# Fitting a minibinder to the GlcG protein

How can a small protein hold a surface that combines an exposed strand edge, nonpolar helix faces and charged side chains? That is the problem posed by the GlcG protein from Phenylobacterium sp. Root700. All structures and effects on binding here are computational predictions, not measurements.

The target sequence: MSMIEATALGLSFGLARRLAASVLEHARATQLPPMTVAVLDAGGHPITLDREDGASILRPRMAIGKAYAALALGTSSRVVAEMALERPVFVSALAAMTENFTPSAGGGAGVVG

The starting binder: DILLVISALPDSDDDDDYLIVQIDKKGNIYVFDEDDNEWKELKLSGKSKSLPEKEIKSLSSKIKKIDVNAIVPEVYKLN

Here is the predicted structure of the unmutated complex.
Amino acid sequence: MSMIEATALGLSFGLARRLAASVLEHARATQLPPMTVAVLDAGGHPITLDREDGASILRPRMAIGKAYAALALGTSSRVVAEMALERPVFVSALAAMTENFTPSAGGGAGVVG
Amino acid sequence: DILLVISALPDSDDDDDYLIVQIDKKGNIYVFDEDDNEWKELKLSGKSKSLPEKEIKSLSSKIKKIDVNAIVPEVYKLN
Repeated sequence: MSMIEATALGLSFGLARRLAASVLEHARATQLPPMTVAVLDAGGHPITLDREDGASILRPRMAIGKAYAALALGTSSRVVAEMALERPVFVSALAAMTENFTPSAGGGAGVVG
Repeated sequence: DILLVISALPDSDDDDDYLIVQIDKKGNIYVFDEDDNEWKELKLSGKSKSLPEKEIKSLSSKIKKIDVNAIVPEVYKLN
């Protein structure tokens, strides 16, 4: 099934699992430390989260937070503002967790440093 | 249009040692460049279905432990 067909049918979970599995297989083949892999949809909602044995319990929140912050930085300021209006407590908490995300209404995301 | 965002973190002491990739509905792959706070498109040139190590490292020094080529073959299956 192609990515276009999967998207049209709303089958993003199956694709997310395949991508996450490929990352984990590669990590084992190259002997990386224990991995945590998060896959989010375009709205920043987790689809899958995989934490290998031995990865610290902090890694899941870091993986989700880093992916969400990066998505927000690459998203138009209108979409970021809509997220802040709909889920202001969630967006503020996630920004605090990621350090590099500052939501804004009508501007781009900033870096707090 | 963005389809998925993938965040892969090894359990290491380097908090910047991670890979974040997004894939759009056409199968284009973007890697997040933390230094520029921007998405950079990975352009697959020629007939190669993987990127050279030097090109990966030029995007971000932080992704050298996590091989973006773990994602590329799955995207290529979409034709």

The binder's first strand pairs with the target's Thr36 to Leu40, while its second helix lies along the target's Arg18 to His26. This starting design is our current lead.

## 1. D11R + A70L

The binder's loop residue Asp11 forms a salt bridge with the target's Arg59 and touches Pro34, Ala55 and Ser56. Its helical Ala70 rests against the target's Val23 and His26. What happens with arginine and leucine in their places?

The pair is predicted to diminish binding greatly. Arg11 keeps only the backbone hydrogen bond to Pro34, and Leu70 loses Val23. Placing a positive charge near Arg59 is a plausible cause, though neither mutation is tested alone.

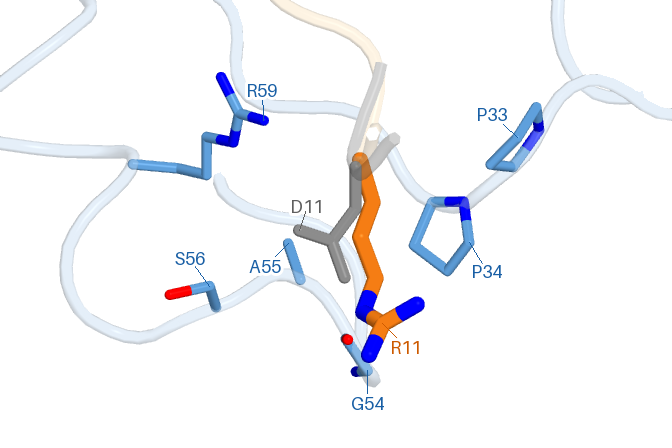
D11R near the target's Pro34, Ser56 and Arg59, with the old side chain gray, the new one orange and target residues blue. Each close-up shows one of several predicted models, with close polar atoms joined by dashes; the discussion ignores those that don't recur across predictions.

## 2. N37W

Asn37, on the binder's fourth strand, only grazes the target's Leu73. What does tryptophan do here?

Predicted binding stays about the same. Trp37 does lean on Leu73, but this contact may be too peripheral to matter.

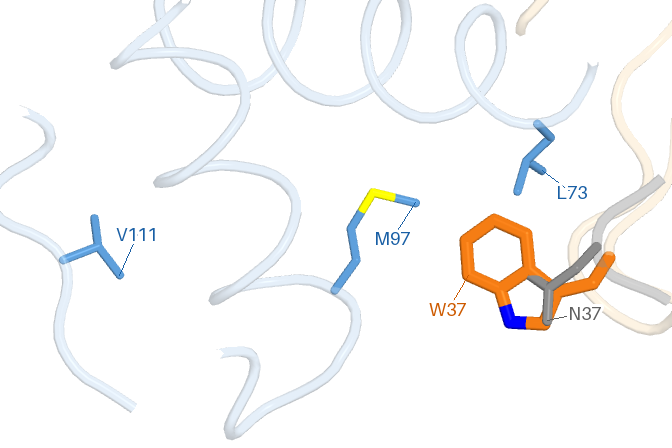
N37W with the target's Leu73, Met97 and Val111.

## 3. Q22M

On the binder's second strand, Gln22 just brushes the target's Leu71. Does a nonpolar methionine change things?

No real change in binding is predicted. Met22 finds no lasting target contact, so its hydrophobicity probably goes unused.

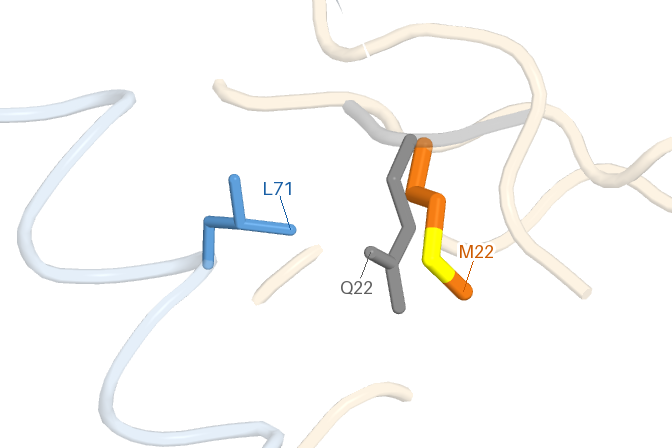
Q22M beside the target's Leu71.

## 4. I2V

Ile2, near the binder's N-terminus, lightly touches the target's Ala42 and Leu71. Does removing a carbon matter?

Binding is predicted to hold steady. Val2 settles against both residues, suggesting that either branched side chain serves.

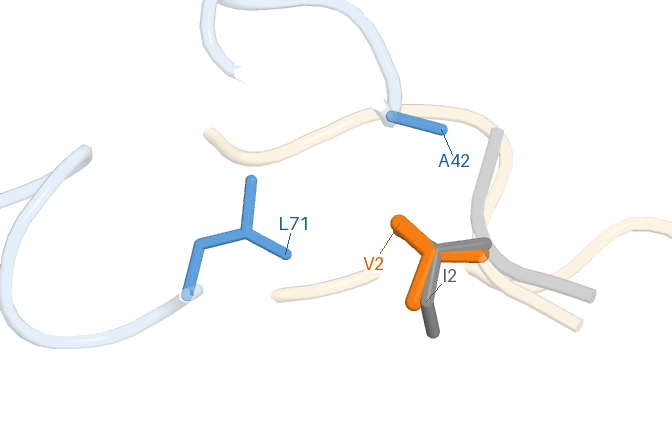
I2V with the target's Ala42 and Leu71.

## 5. D24E + E74R

The binder's Asp24, on the second strand, has no stable target contact. Its helical Glu74 lies against the target's Leu19 and forms a salt bridge with Arg18. What follows from lengthening one acid and reversing the other's charge?

Predicted binding is essentially unchanged. Neither new residue holds a target contact, so the salt bridge appears dispensable in this design.

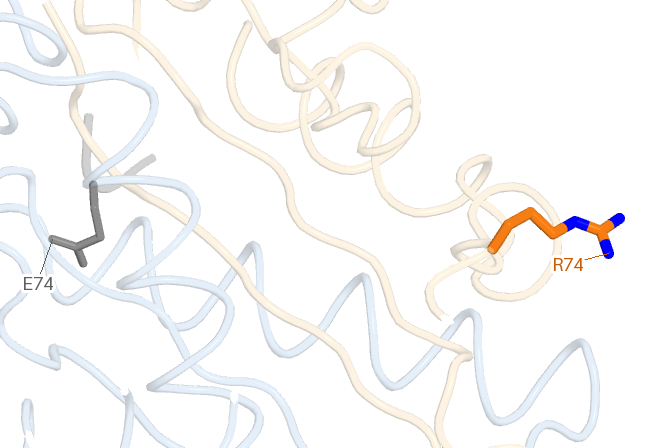
E74R, with the old binder laid onto the new pose and no target residue close enough to draw.

## 6. D67Q + E74D

Asp67, in the binder's second helix, leans on the target's His26, while Glu74 pairs with Arg18. How do a neutral amide and a shorter acid fare?

Together they leave predicted binding about level. Gln67 keeps the His26 contact, and Asp74 trades Arg18 and Leu19 for a hydrogen bond to Ser22, which may compensate.

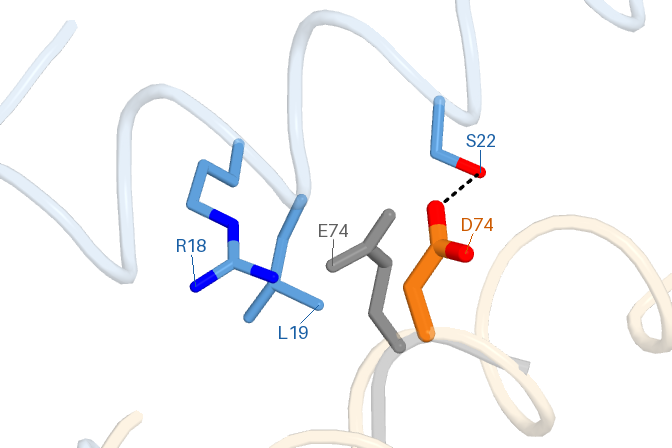
E74D with the target's Arg18, Leu19 and Ser22.

## 7. A70Y

The binder's Ala70 touches the target's Val23 and His26, and its backbone hydrogen-bonds to Ser22. What does an aromatic ring do there?

The predicted effect on binding is negligible. Tyr70 keeps Ser22 and His26 but loses Val23. Bulk is evidently tolerated, which points suspicion in design 1 toward D11R.

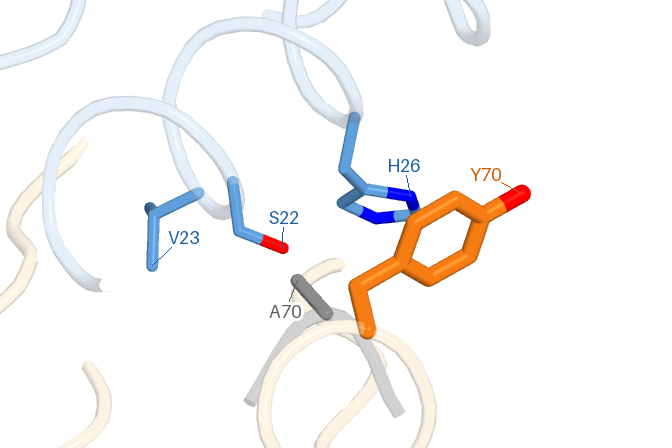
A70Y with the target's Ser22, Val23 and His26.

## 8. A8Y

Ala8, in the binder's first strand, makes glancing contact with the target's Val23, Met35, Thr36 and Val37. How does tyrosine fare at this spot?

It is predicted to diminish binding greatly. Tyr8 lies against Pro33 and Met35, and the binder shifts, with its Leu3 now pairing with the target's Leu40 and its Leu4 leaving Leu15 and Val39. The ring probably cannot fit without displacing the strand.

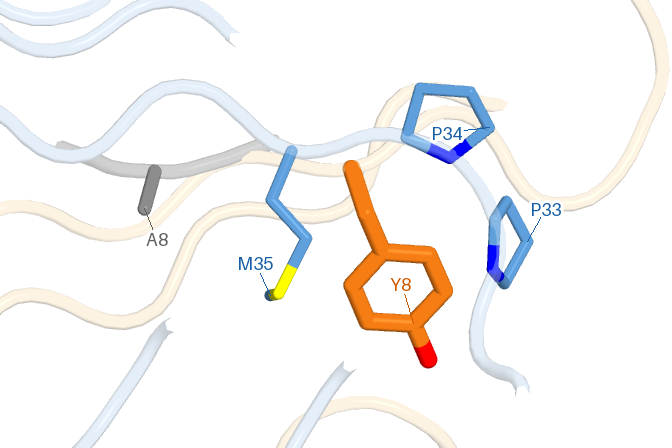
A8Y near the target's Pro33, Pro34 and Met35, with the old binder laid onto the new pose.

## 9. D67E

The binder's Asp67 still rests on the target's His26. What about a longer acid?

Predicted binding hardly moves. Glu67 only skims His26, suggesting that this contact contributes little.

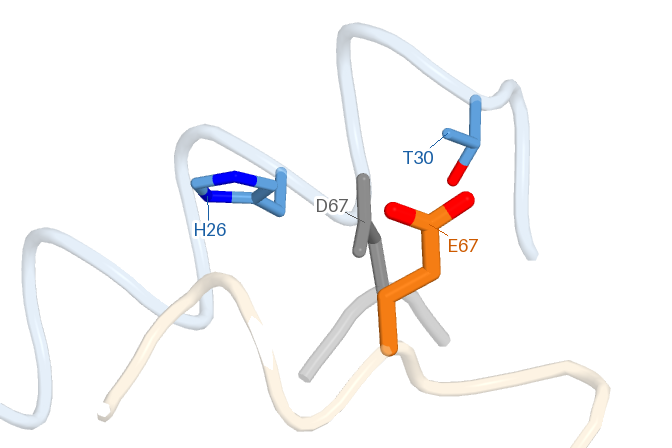
D67E with the target's His26 and Thr30.

## 10. D67L + P73K

In the same binder helix, Asp67 meets the target's His26, while Pro73 has no lasting target contact. What do leucine and lysine bring?

This pair is predicted to boost binding, and it becomes the current lead. Leu67 lightly touches the target's Val23, Leu32 and Met35, and Lys73 brushes His26. Leucine may suit that nonpolar patch better than an acid, and removing proline may steady the helix, but the credit cannot be divided.

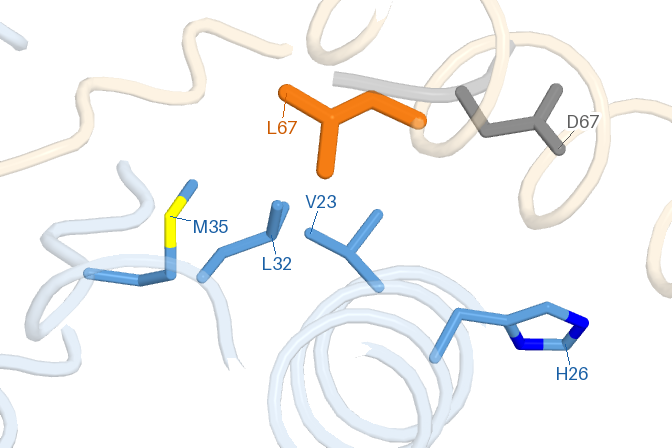
D67L with the target's Val23, His26, Leu32 and Met35.

## 11. F32W

Phe32, on the binder's third strand, covers the target's Ala70 and Leu73. How does a larger ring compare?

Tryptophan is predicted to boost binding, so F32W joins D67L + P73K in the current lead. Trp32 keeps both contacts and reaches the target's Gly74. Alanine and glycine leave a shallow surface, which the broad indole probably covers more fully.

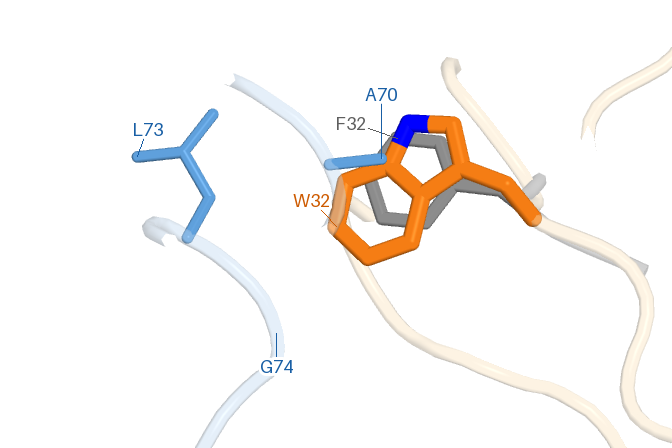
F32W with the target's Ala70, Leu73 and Gly74.

## 12. S7A

Ser7, in the binder's first strand, pairs with the target's Ala38, touches Ala67 and hydrogen-bonds to the backbone of Ala63. Does its hydroxyl matter?

Without it, predicted binding is much the same. Ala7 keeps the strand pairing and nestles against Ala63 and Ala67, perhaps offsetting the lost bond.

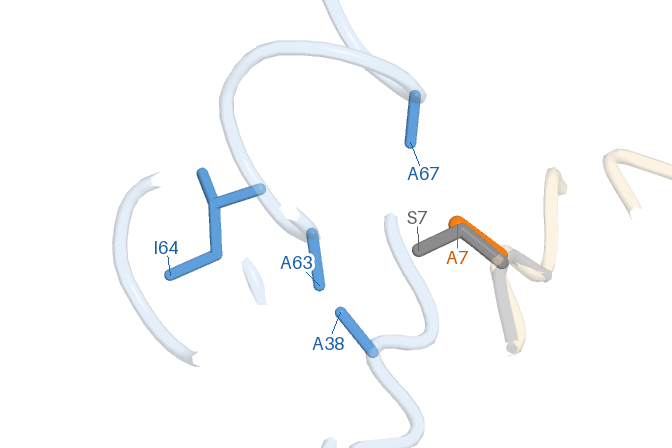
S7A with the target's Ala38, Ala63 and Ala67.

## 13. D11E

The binder's Asp11 touches the target's Pro34 and Ala55 and forms a salt bridge with Arg59. What if the charge reaches farther?

Binding is predicted to remain similar. Glu11 keeps these contacts and adds a hydrogen bond to the Ser56 backbone. Charge seems to matter more here than length.

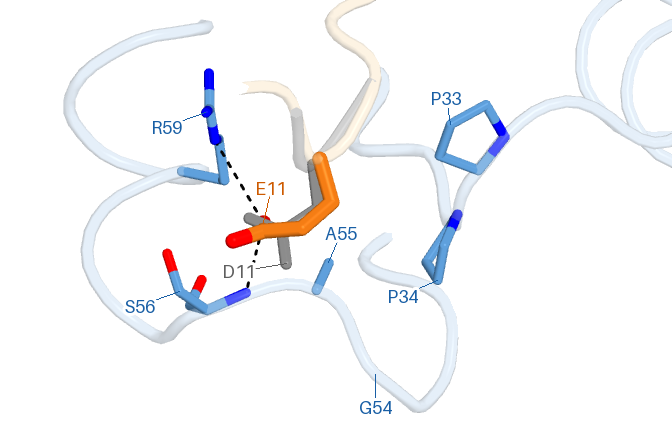
D11E with the target's Pro34, Ala55, Ser56 and Arg59.

## 14. E74D

In the current lead, the binder's Glu74 pairs with the target's Arg18 and lies against Leu19 and Ser22. What does aspartate do on its own?

It is predicted to diminish binding. Asp74 keeps the same partners, so local contacts do not explain this, although the binder's Leu4, Ile6 and Pro10 lose contacts elsewhere. The same mutation was tolerated in design 6, so its effect seems to depend on context.

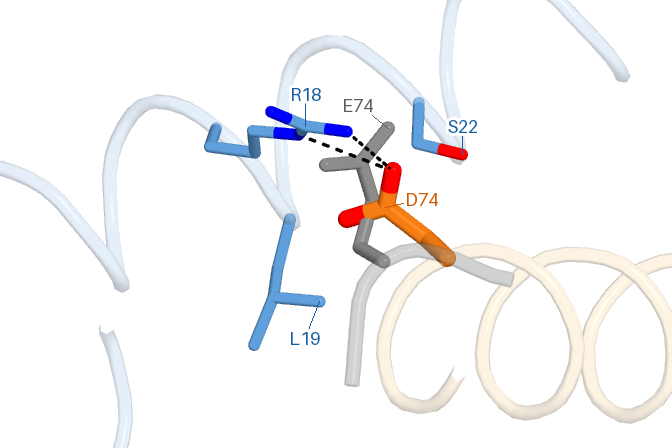
E74D with the target's Arg18, Leu19 and Ser22.

## 15. I66E

Ile66, in the binder's second helix, sits against the target's Thr30 and Leu32. How does an acid fare there?

Glutamate is predicted to diminish binding. It hydrogen-bonds to His26 but gives up both earlier contacts, and the neighboring Leu67 loses the target's His26 and Ala27. The polar bonds apparently do not repay the lost packing.

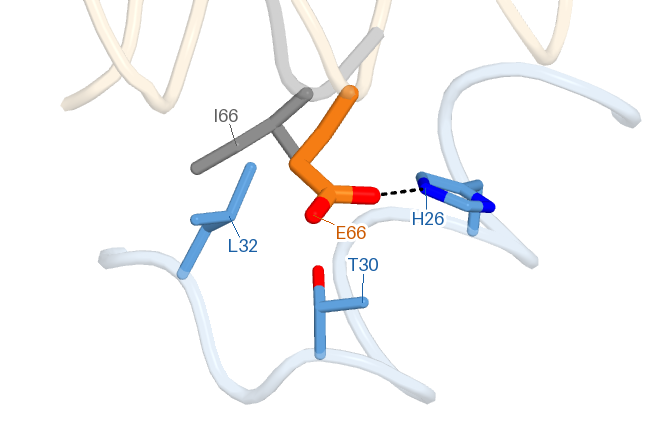
I66E with the target's His26, Thr30 and Leu32.

## 16. L9I + A70R

The binder's strand residue Leu9 pairs with the target's Thr36 and touches Met62, Ala63 and Lys66. Its Ala70 meets Ser22, Val23 and His26. What do isoleucine and arginine change?

Predicted binding is about even. Ile9 keeps leucine's contacts. Arg70 gains a salt bridge with the target's Glu25 but loses Val23 and the backbone bond to Ser22, possibly a balanced trade.

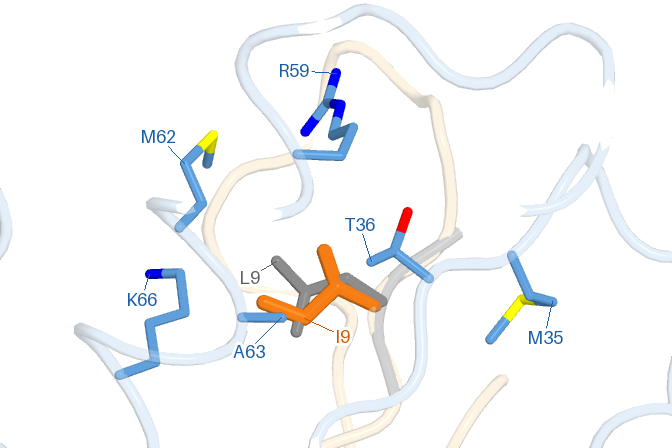
L9I with the target's Thr36, Met62, Ala63 and Lys66.

## What the target wants

The best design is number 11, carrying F32W + D67L + P73K. It is predicted to bind far better than the start, with a confidently modelled interface.

Its sequence: DILLVISALPDSDDDDDYLIVQIDKKGNIYVWDEDDNEWKELKLSGKSKSLPEKEIKSLSSKIKKILVNAIVKEVYKLN

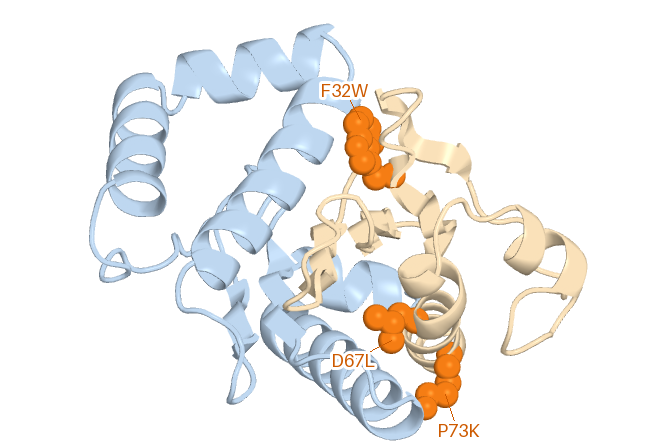
The final complex, with the target pale blue, the binder pale orange and side chains that differ from the start as orange spheres.

The predictions favor a binder strand that pairs through positions 5, 7 and 9 with the target's Leu40, Ala38 and Thr36. They favor nonpolar side chains at 4, 5, 6 and 9, small ones at 7 and 8, and an acid at 11 facing the target's Arg59.

Around that strand, they favor tryptophan at 32 over the target's Ala70, Leu73 and Gly74, and isoleucine at 66 against Thr30 and Leu32. Leucine at 67 is favored together with lysine at 73, and in that setting glutamate is preferred to aspartate at 74. Positions 2, 22, 37 and 70 appear more forgiving. The predictions argue against a bulky ring at 8, an acid at 66 and, probably, a positive charge at 11.